Minibinder variants against molybdenum cofactor guanylyltransferase

Target, an Actinomycetota molybdenum cofactor guanylyltransferase or one domain of it: MGRDKATTTLEGRTLFDWVYTALSQVVPEVVVAGRQAIQGVRSVPDTLAGGRGPSAGIITGLMEAKGRSILVVAVDQPWVRPATLAALLDVRPQPATPLDGRLQVTCSTYTPRCIPILEEAARKEGSLQPVIPQLEGTAIPPEHWRSWGEDGRSWFSVDTPGDLQEGRSRYGTPGAR

Starting minibinder, 63 residues: LSKKEIKALRAYKKNGELDPSEYGAAVVFEGDTVYIFFMDDNFVIKKFLIMPKSEFDKLIEEV

The two are predicted to dock like this:
């Protein structure tokens, strides 16, 4: 699915459209960070050379937020729940991330203090797993995010056609609560 | 490693997994890299370790 994730469809909408709709319910402004403009949505190109994975997009978003914290959701997570995003925004301290086998770093809050650490991760092409820990952030355990009514669907990523089929089998149509 | 951290690793050794709510700790595998996160009672990450899987296997054997 590579660069086609934004145009892949699920139940008649792009994966991006599902994510954008969910984010729009919980935050006043949604920005798409990265190299690709999406029609009808404000886009900001990455400021780091080379477009080095999700850390570049998170840095761009933090810079656009001008000192505020941000909520990050990857465009390939169409089952993301608005209720989960609202609960996640309320977790303190920030940055905060759900723990589900690993830290769900593309369904998380980030603070401006994350920028230098994200820049280092981008330079080294390193993992995002240690970013939030370096700032003594919150790792939300399964017992806690399950109390939000979340079952893991919000960070289920679609990378392949097989993932799309699995997600439909497990979670049905996006947008249901 | 503190006594509490060693207790969490022993639980991982015995059970093959950790309940983060019970032990304030998590073990994450990513490729050949292992992350061990240690959290306080509010699940704020206070300490973490990064090591290759081979080093992790030795650590678990020793606890």
């Amino acid at each position: 699915m590579g660069r086609d994730k934004a145009t892949t469809t699920l139940e008649g909408r792009t994966l991006f459209d599902w994510v954008y709709t969910a984010l729009s319910q919980v935050v006043p402004e949604v920005v798409v960070a990265g190299r690709q403009a999406i029609q009808g949505v404000r886009s900001v190109p990455d400021t780091l050379a080379g477009g080095r994975g999700p850390s570049a997009g998170i840095i761009t978003g933090l810079m656009e937020a001008k000192g505020r914290s941000i909520l990050v959701v990857a465009v390939d997570q169409p089952w993301v729940r608005p209720a989960t995003l609202a609960a996640l925004l309320d977790v303190r301290p920030q940055p905060a991330t759900p723990l589900d086998g690993r830290l769900q770093v593309t369904c998380s809050t980030y603070t401006p203090r994350c920028i230098p650490i994200l820049e280092e991760a981008a330079r080294k092409e390193g993992s995002l797993q240690p970013v939030i820990p370096q700032l003594e952030g919150t790792a939300i355990p399964p017992e806690h995010w399950r109390s939000w009514g979340e079952d893991g669907r919000s960070w289920f990523s679609v990378d392949t056609p097989g993932d799309l089929q699995e997600g439909r089998s497990r979670y049905g149509t996006p947008g249901a609560r | 490693l503190s006594k509490k951290e060693i207790k969490a690793l022993r639980a991982y050794k015995k059970n093959g997994e950790l309940d983060p709510s019970e032990y304030g700790a998590a073990v994450v595998f990513e490729g050949d890299t292992v992350y061990i996160f240690f959290m306080d009672d509010n699940f704020v990450i206070k300490k973490f370790l990064i090591m290759p899987k081979s080093e992790f296997d030795k650590l678990i054997e020793e606890v």

The site combined target loop residues L99, R102 and L103 with a proline-rich stretch from S127 to H144. Binder strands lay against it, and a binder loop formed backbone hydrogen bonds with target G137 and A139. All target residues named here are numbered above 90; lower numbers belong to the binder.

Every structure, gain, loss and neutral result was computed rather than measured. Each variant was made from and compared with the reference, the best design up to that point.

Variant 1 combined L1M, at a terminus with no lasting target contact, with F37M, where the ring had rested on target L103 and P133. Computed binding went up, and this became the reference. M37 kept both partners, although A26 lost its packing on L99, and hydrogen bonds from F29 to R102 and Y35 to S127 disappeared. Flexible methionine may have fitted the patch better, but the contacts did not explain the gain.

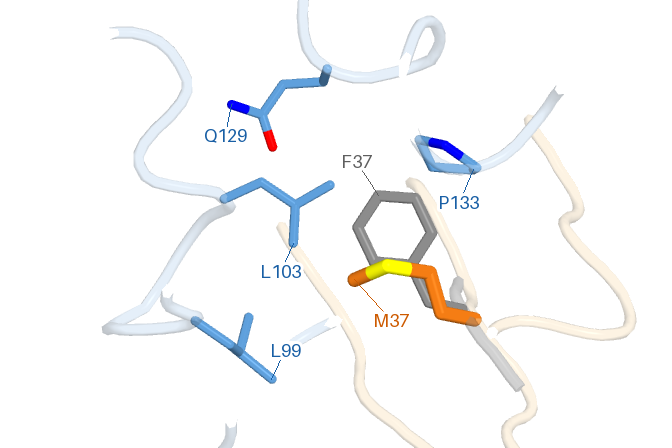
F37M with target L99, L103, Q129 and P133, showing the old side chain in gray, the new in orange and the target in blue. In every panel, a dashed line is a polar contact in that particular model; the discussion ignores those that don't recur across predictions.

Variant 2 made G24K in a loop and I36V in the second strand, neither in steady contact with the target. It was predicted to bind more weakly. The new residues also stayed clear, but contacts shifted nearby: binder E17 and L18 reached target R146 and P141, while P20 and S21 left L99 and E143. Replacing the flexible glycine may have reshaped that loop.

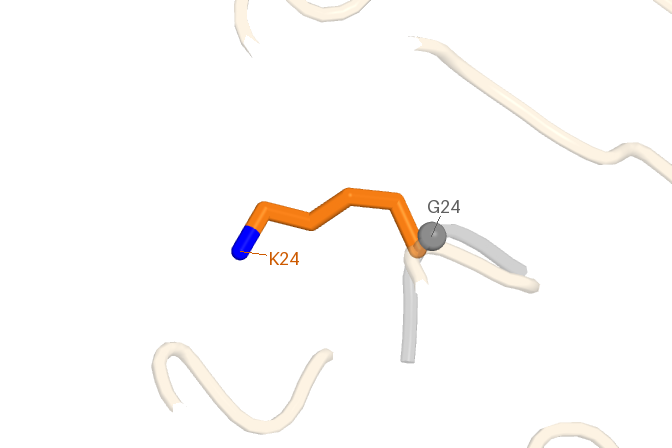
G24K, with no target residue near enough to draw.

Variant 3 carried A26Y, N42F and F43I. A26 and N42 had only grazed target L99 and T138, whereas F43 lay against P141 and H144 and shared a backbone hydrogen bond with A139. Computed binding fell sharply. The binder could not be placed reliably, so crowding by the new rings and loss of the old one were both possible causes.

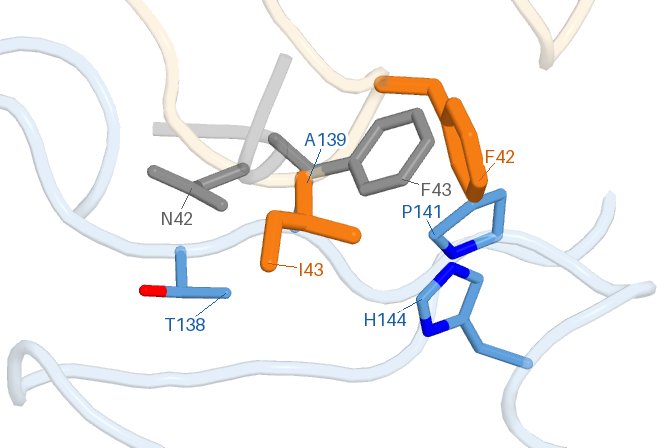
F43I and N42F beside target T138, A139, P141 and H144.

Variant 4 introduced Y35L, F43Y and K46L. Y35 had covered target Q129 and P130, F43 had met A139, P141 and H144, and K46 had formed a salt bridge with E136. The set was predicted to impair binding greatly. Y43 preserved the old contacts, but L35 touched only P133 and L46 had no steady partner. Packing by binder P20, V44 and F48 also diminished. The lost ring at 35 and the lost charge pair seemed the likeliest causes.

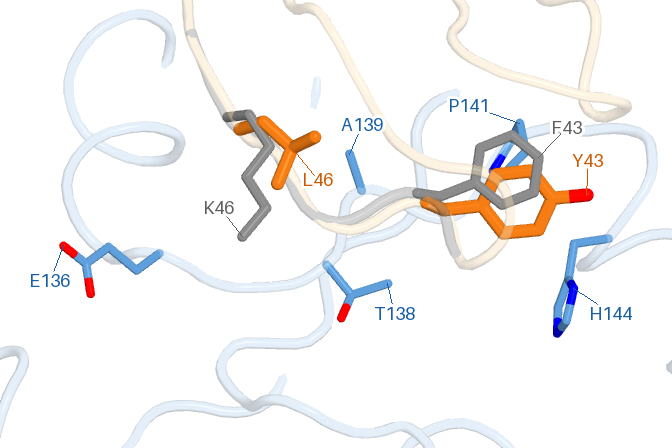
F43Y and K46L with target E136, T138, A139, P141 and H144.

In variant 5, Y35N and F48L replaced the rings lying on target Q129 and P130, and on P130 and P133, respectively. Predicted binding was much weaker, and no dependable bound arrangement emerged. Aromatic faces stack well on proline, so removing both plausibly left this target helix poorly covered.

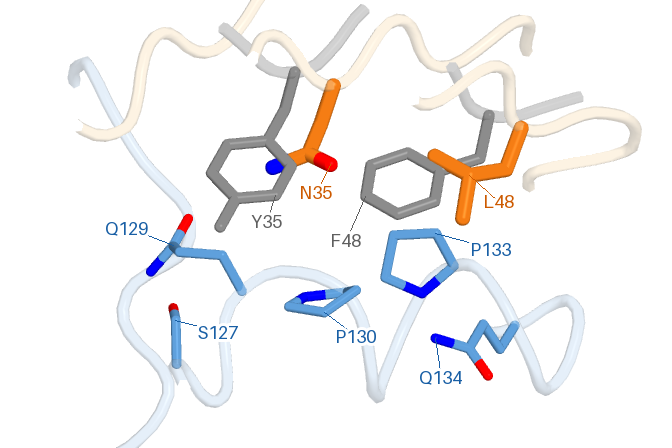
F48L and Y35N near target S127, Q129, P130, P133 and Q134.

Variant 6 paired V27Q with V44Y. V27 had brushed target G101, and V44 had nestled against P93 and E136. Computed binding went down steeply, leaving the binder's position uncertain. Glutamine may have supported the first strand less well than valine, or tyrosine may have been too large for the loop.

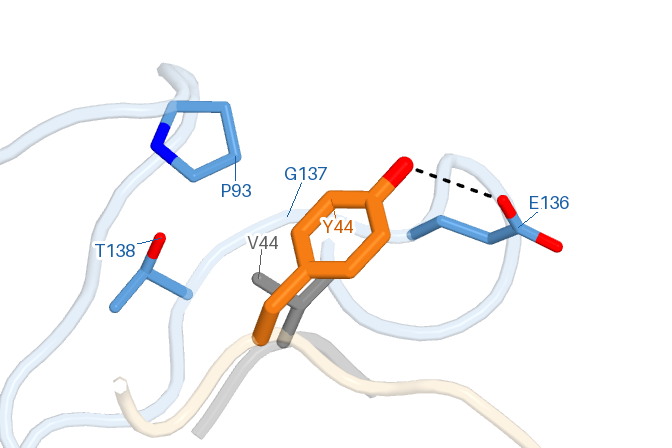
V44Y with target P93, E136, G137 and T138.

Variant 7 made M39V, N42D and I50L, at residues in marginal contact with target A139, T138 and P130, respectively. It was predicted to bind far more weakly. No trustworthy complex resulted, and those slight contacts did not account for so large a loss.

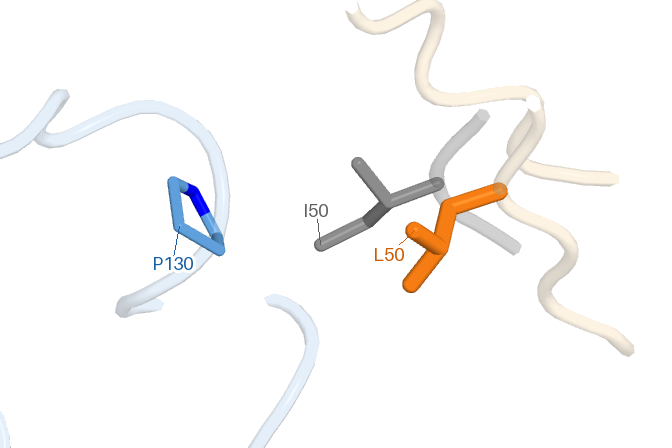
I50L beside target P130, with the variant overlaid on the earlier design's pose.

Variant 8 combined V28S, F43Y and F48N. V28 had leaned on target R102, F43 on P141 and H144, and F48 on P130 and P133. A large drop in computed binding followed. S28 hydrogen-bonded to Q129 instead, Y43 kept A139 and P141 but lost H144, and N48 retained only P133. Binder S21 also lost its hydrogen bond to E143. The more polar side chains probably gave up useful nonpolar packing.

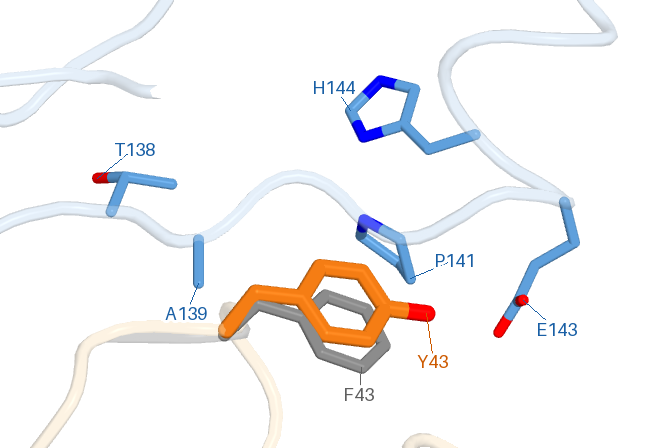
F43Y among target T138, A139, P141, E143 and H144.

Variant 9 carried E17K, S21T and F48A. E17 had no regular partner, S21 touched and hydrogen-bonded to target E143, and F48 spanned P130 and P133. The mutations were predicted to impair binding. K17 stayed free and T21 kept the hydrogen bond, but A48 scarcely reached P133. A new contact between binder I45 and target I132 apparently did not make up for the lost packing.

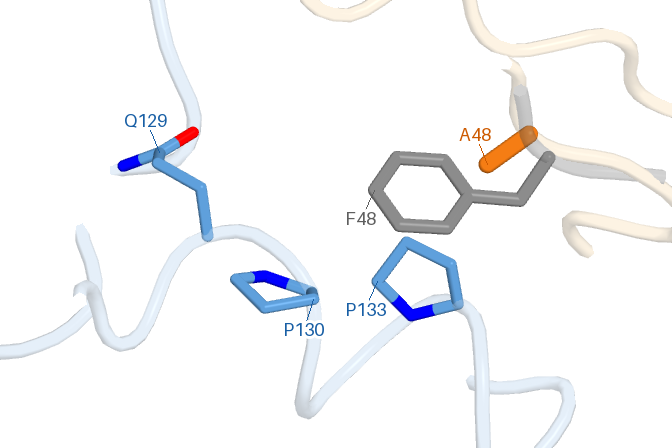
F48A opposite target Q129, P130 and P133.

Variant 10 brought together V27I, M37Y and F48A. V27 had skimmed target G101, M37 had contacted L103 and P133, and F48 had covered P130 and P133. Computed binding dropped heavily, with no reliable placement of the binder. A bulky tyrosine at 37 may have compounded the loss of the ring at 48.

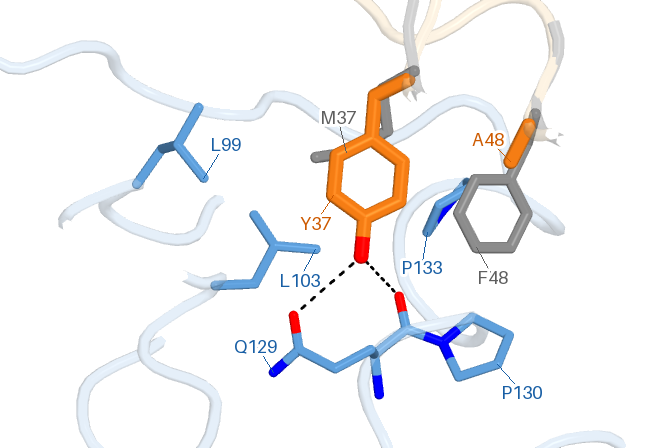
M37Y and F48A with target L99, L103, Q129, P130 and P133.

In variant 11, F43D replaced the ring against target P141 and H144, and K46R replaced the lysine paired with E136. The design was predicted to bind much more weakly, and its contacts could not be assigned. Since arginine kept the positive charge, putting aspartate on a ring-packing surface was the more likely problem.

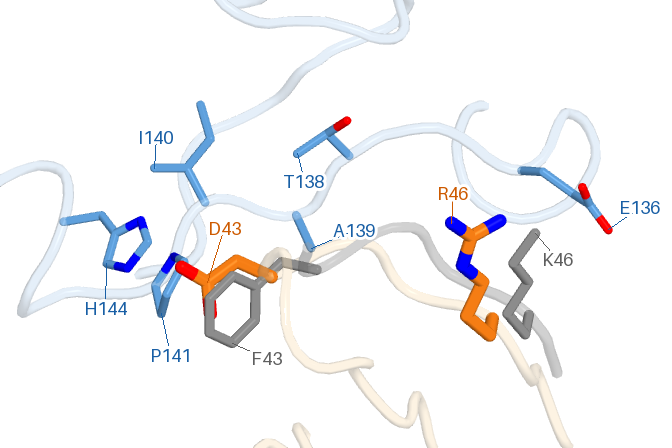
F43D and K46R superimposed on the earlier design's pose, with target E136, T138, A139, I140, P141 and H144.

Variant 12 made V28A, I45R and F48M. V28 had touched target R102, and F48 had touched P130 and P133. I45 had sat against P133, G137 and A139, with a backbone hydrogen bond to G137. Computed binding went far down, and the bound geometry was unresolved. A long, charged arginine may have disrupted the backbone pairing, though the other mutations could also have cost packing.

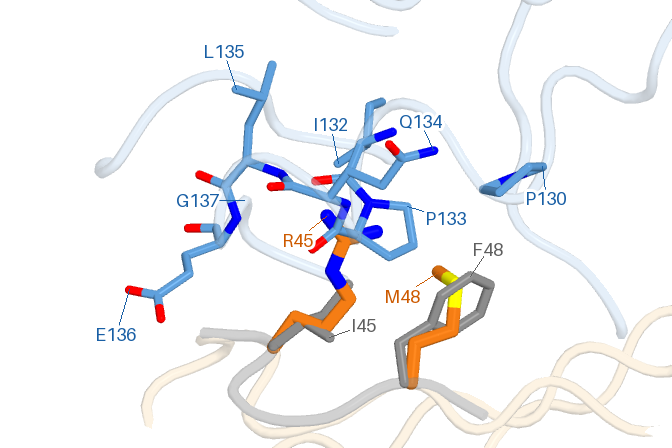
I45R and F48M laid onto the earlier design's pose, with target P130, I132, P133, Q134, L135, E136 and G137.

Variant 13 introduced I6K, V27I and V28I. I6 lay in the first helix without a steady target contact, V27 grazed target G101, and V28 rested on R102. This design was predicted to bind more tightly and became the reference. K6 stayed off the target and both isoleucines kept the valines' partners, while A26 regained L99 and M37 added L99 and A139. Slightly larger side chains that still favor a strand may have seated the sheet better, although no mutation was tested alone.

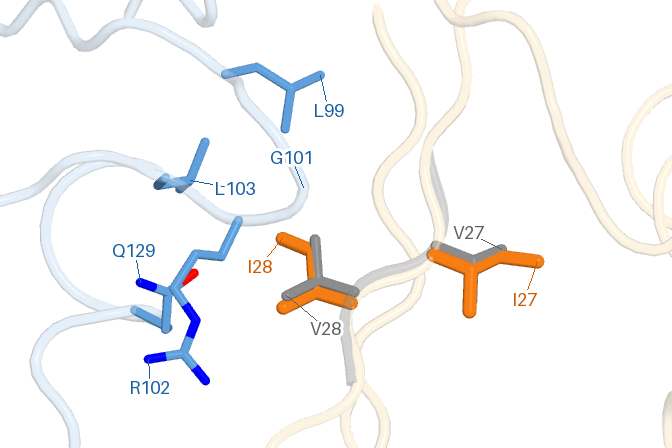
V28I and V27I alongside target L99, G101, R102, L103 and Q129.

Variant 14 combined R10K, I36V and I50T. Of the old residues, only I50 had a steady target contact, with P130. Computed binding rose, and all three mutations were carried forward. None of the new residues held a target contact, so the interface offered no clear explanation. I36V had also appeared in variant 2, which pointed toward G24K as the liability there.

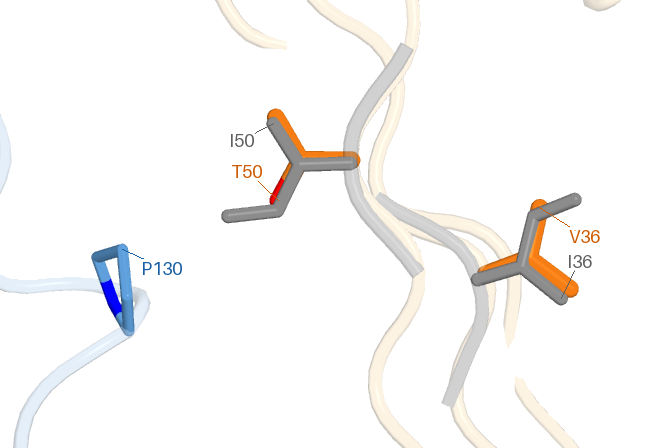
I50T and I36V with target P130.

Variant 15 made L18I and D40N, at loop positions without persistent target contacts. Computed binding was essentially unchanged, and the reference was kept. Neither replacement engaged the target, as might be expected of conservative mutations outside the interface.

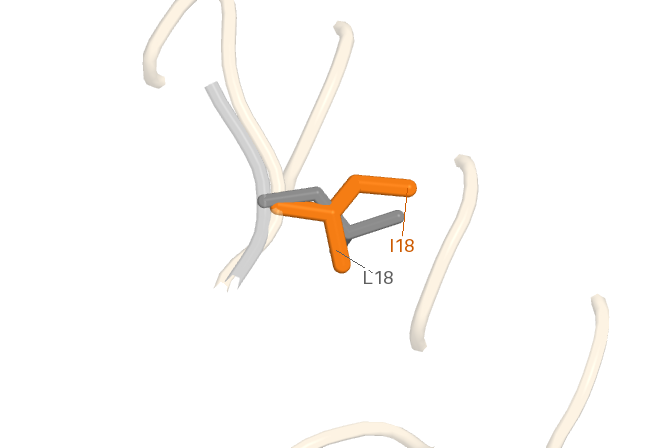
L18I, with no target residue within drawing distance.

Variant 16 applied S21T and F48A. In the reference, S21 hydrogen-bonded to target E143, and F48 lay across Q129, P130 and P133. The pair was predicted to impair binding severely. T21 only brushed P141 and E143, A48 kept just P133, and binder M37 lost L99 and A139. The ring may have helped seat the neighboring strand, but the lost hydrogen bond could also have mattered.

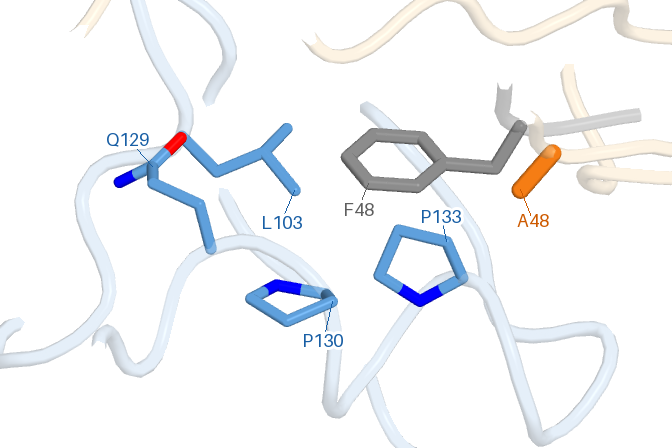
F48A with target L103, Q129, P130 and P133.

The best design was variant 14, carrying L1M, I6K, R10K, V27I, V28I, I36V, F37M and I50T. It was predicted to bind far more tightly than the start, with a confidently modelled interface.

Final sequence: MSKKEKKALKAYKKNGELDPSEYGAAIIFEGDTVYVMFMDDNFVIKKFLTMPKSEFDKLIEEV

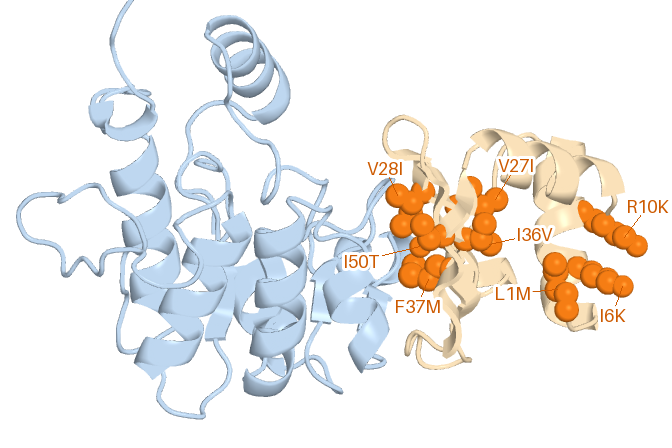
The final complex, with the target in pale blue, the binder in pale orange and side chains that differ from the start as orange spheres.

The predictions favored aromatic side chains at binder 35 and 48 over target Q129, P130 and P133, and phenylalanine at 43 against P141 and H144. They favored keeping compact hydrophobic residues at 44 and 45, in the loop whose backbone paired with G137 and A139. Toward L99, R102 and L103, the preferred combination was alanine at 26, isoleucines at 27 and 28, and flexible methionine at 37, with P20 also on L99. Polar links from K46 to E136, S21 to E143 and E30 to S127 completed the interface.

Because mutations always came in groups, these preferences remained inferences. The predictions argued against shrinking the rings at 35, 43 or 48, placing charge at 43 or 45, removing the charge at 46, and introducing tyrosine at 26, 37 or 44. They favored modest changes that left the aromatic contacts at 35, 43 and 48 and the loop's backbone pairing intact.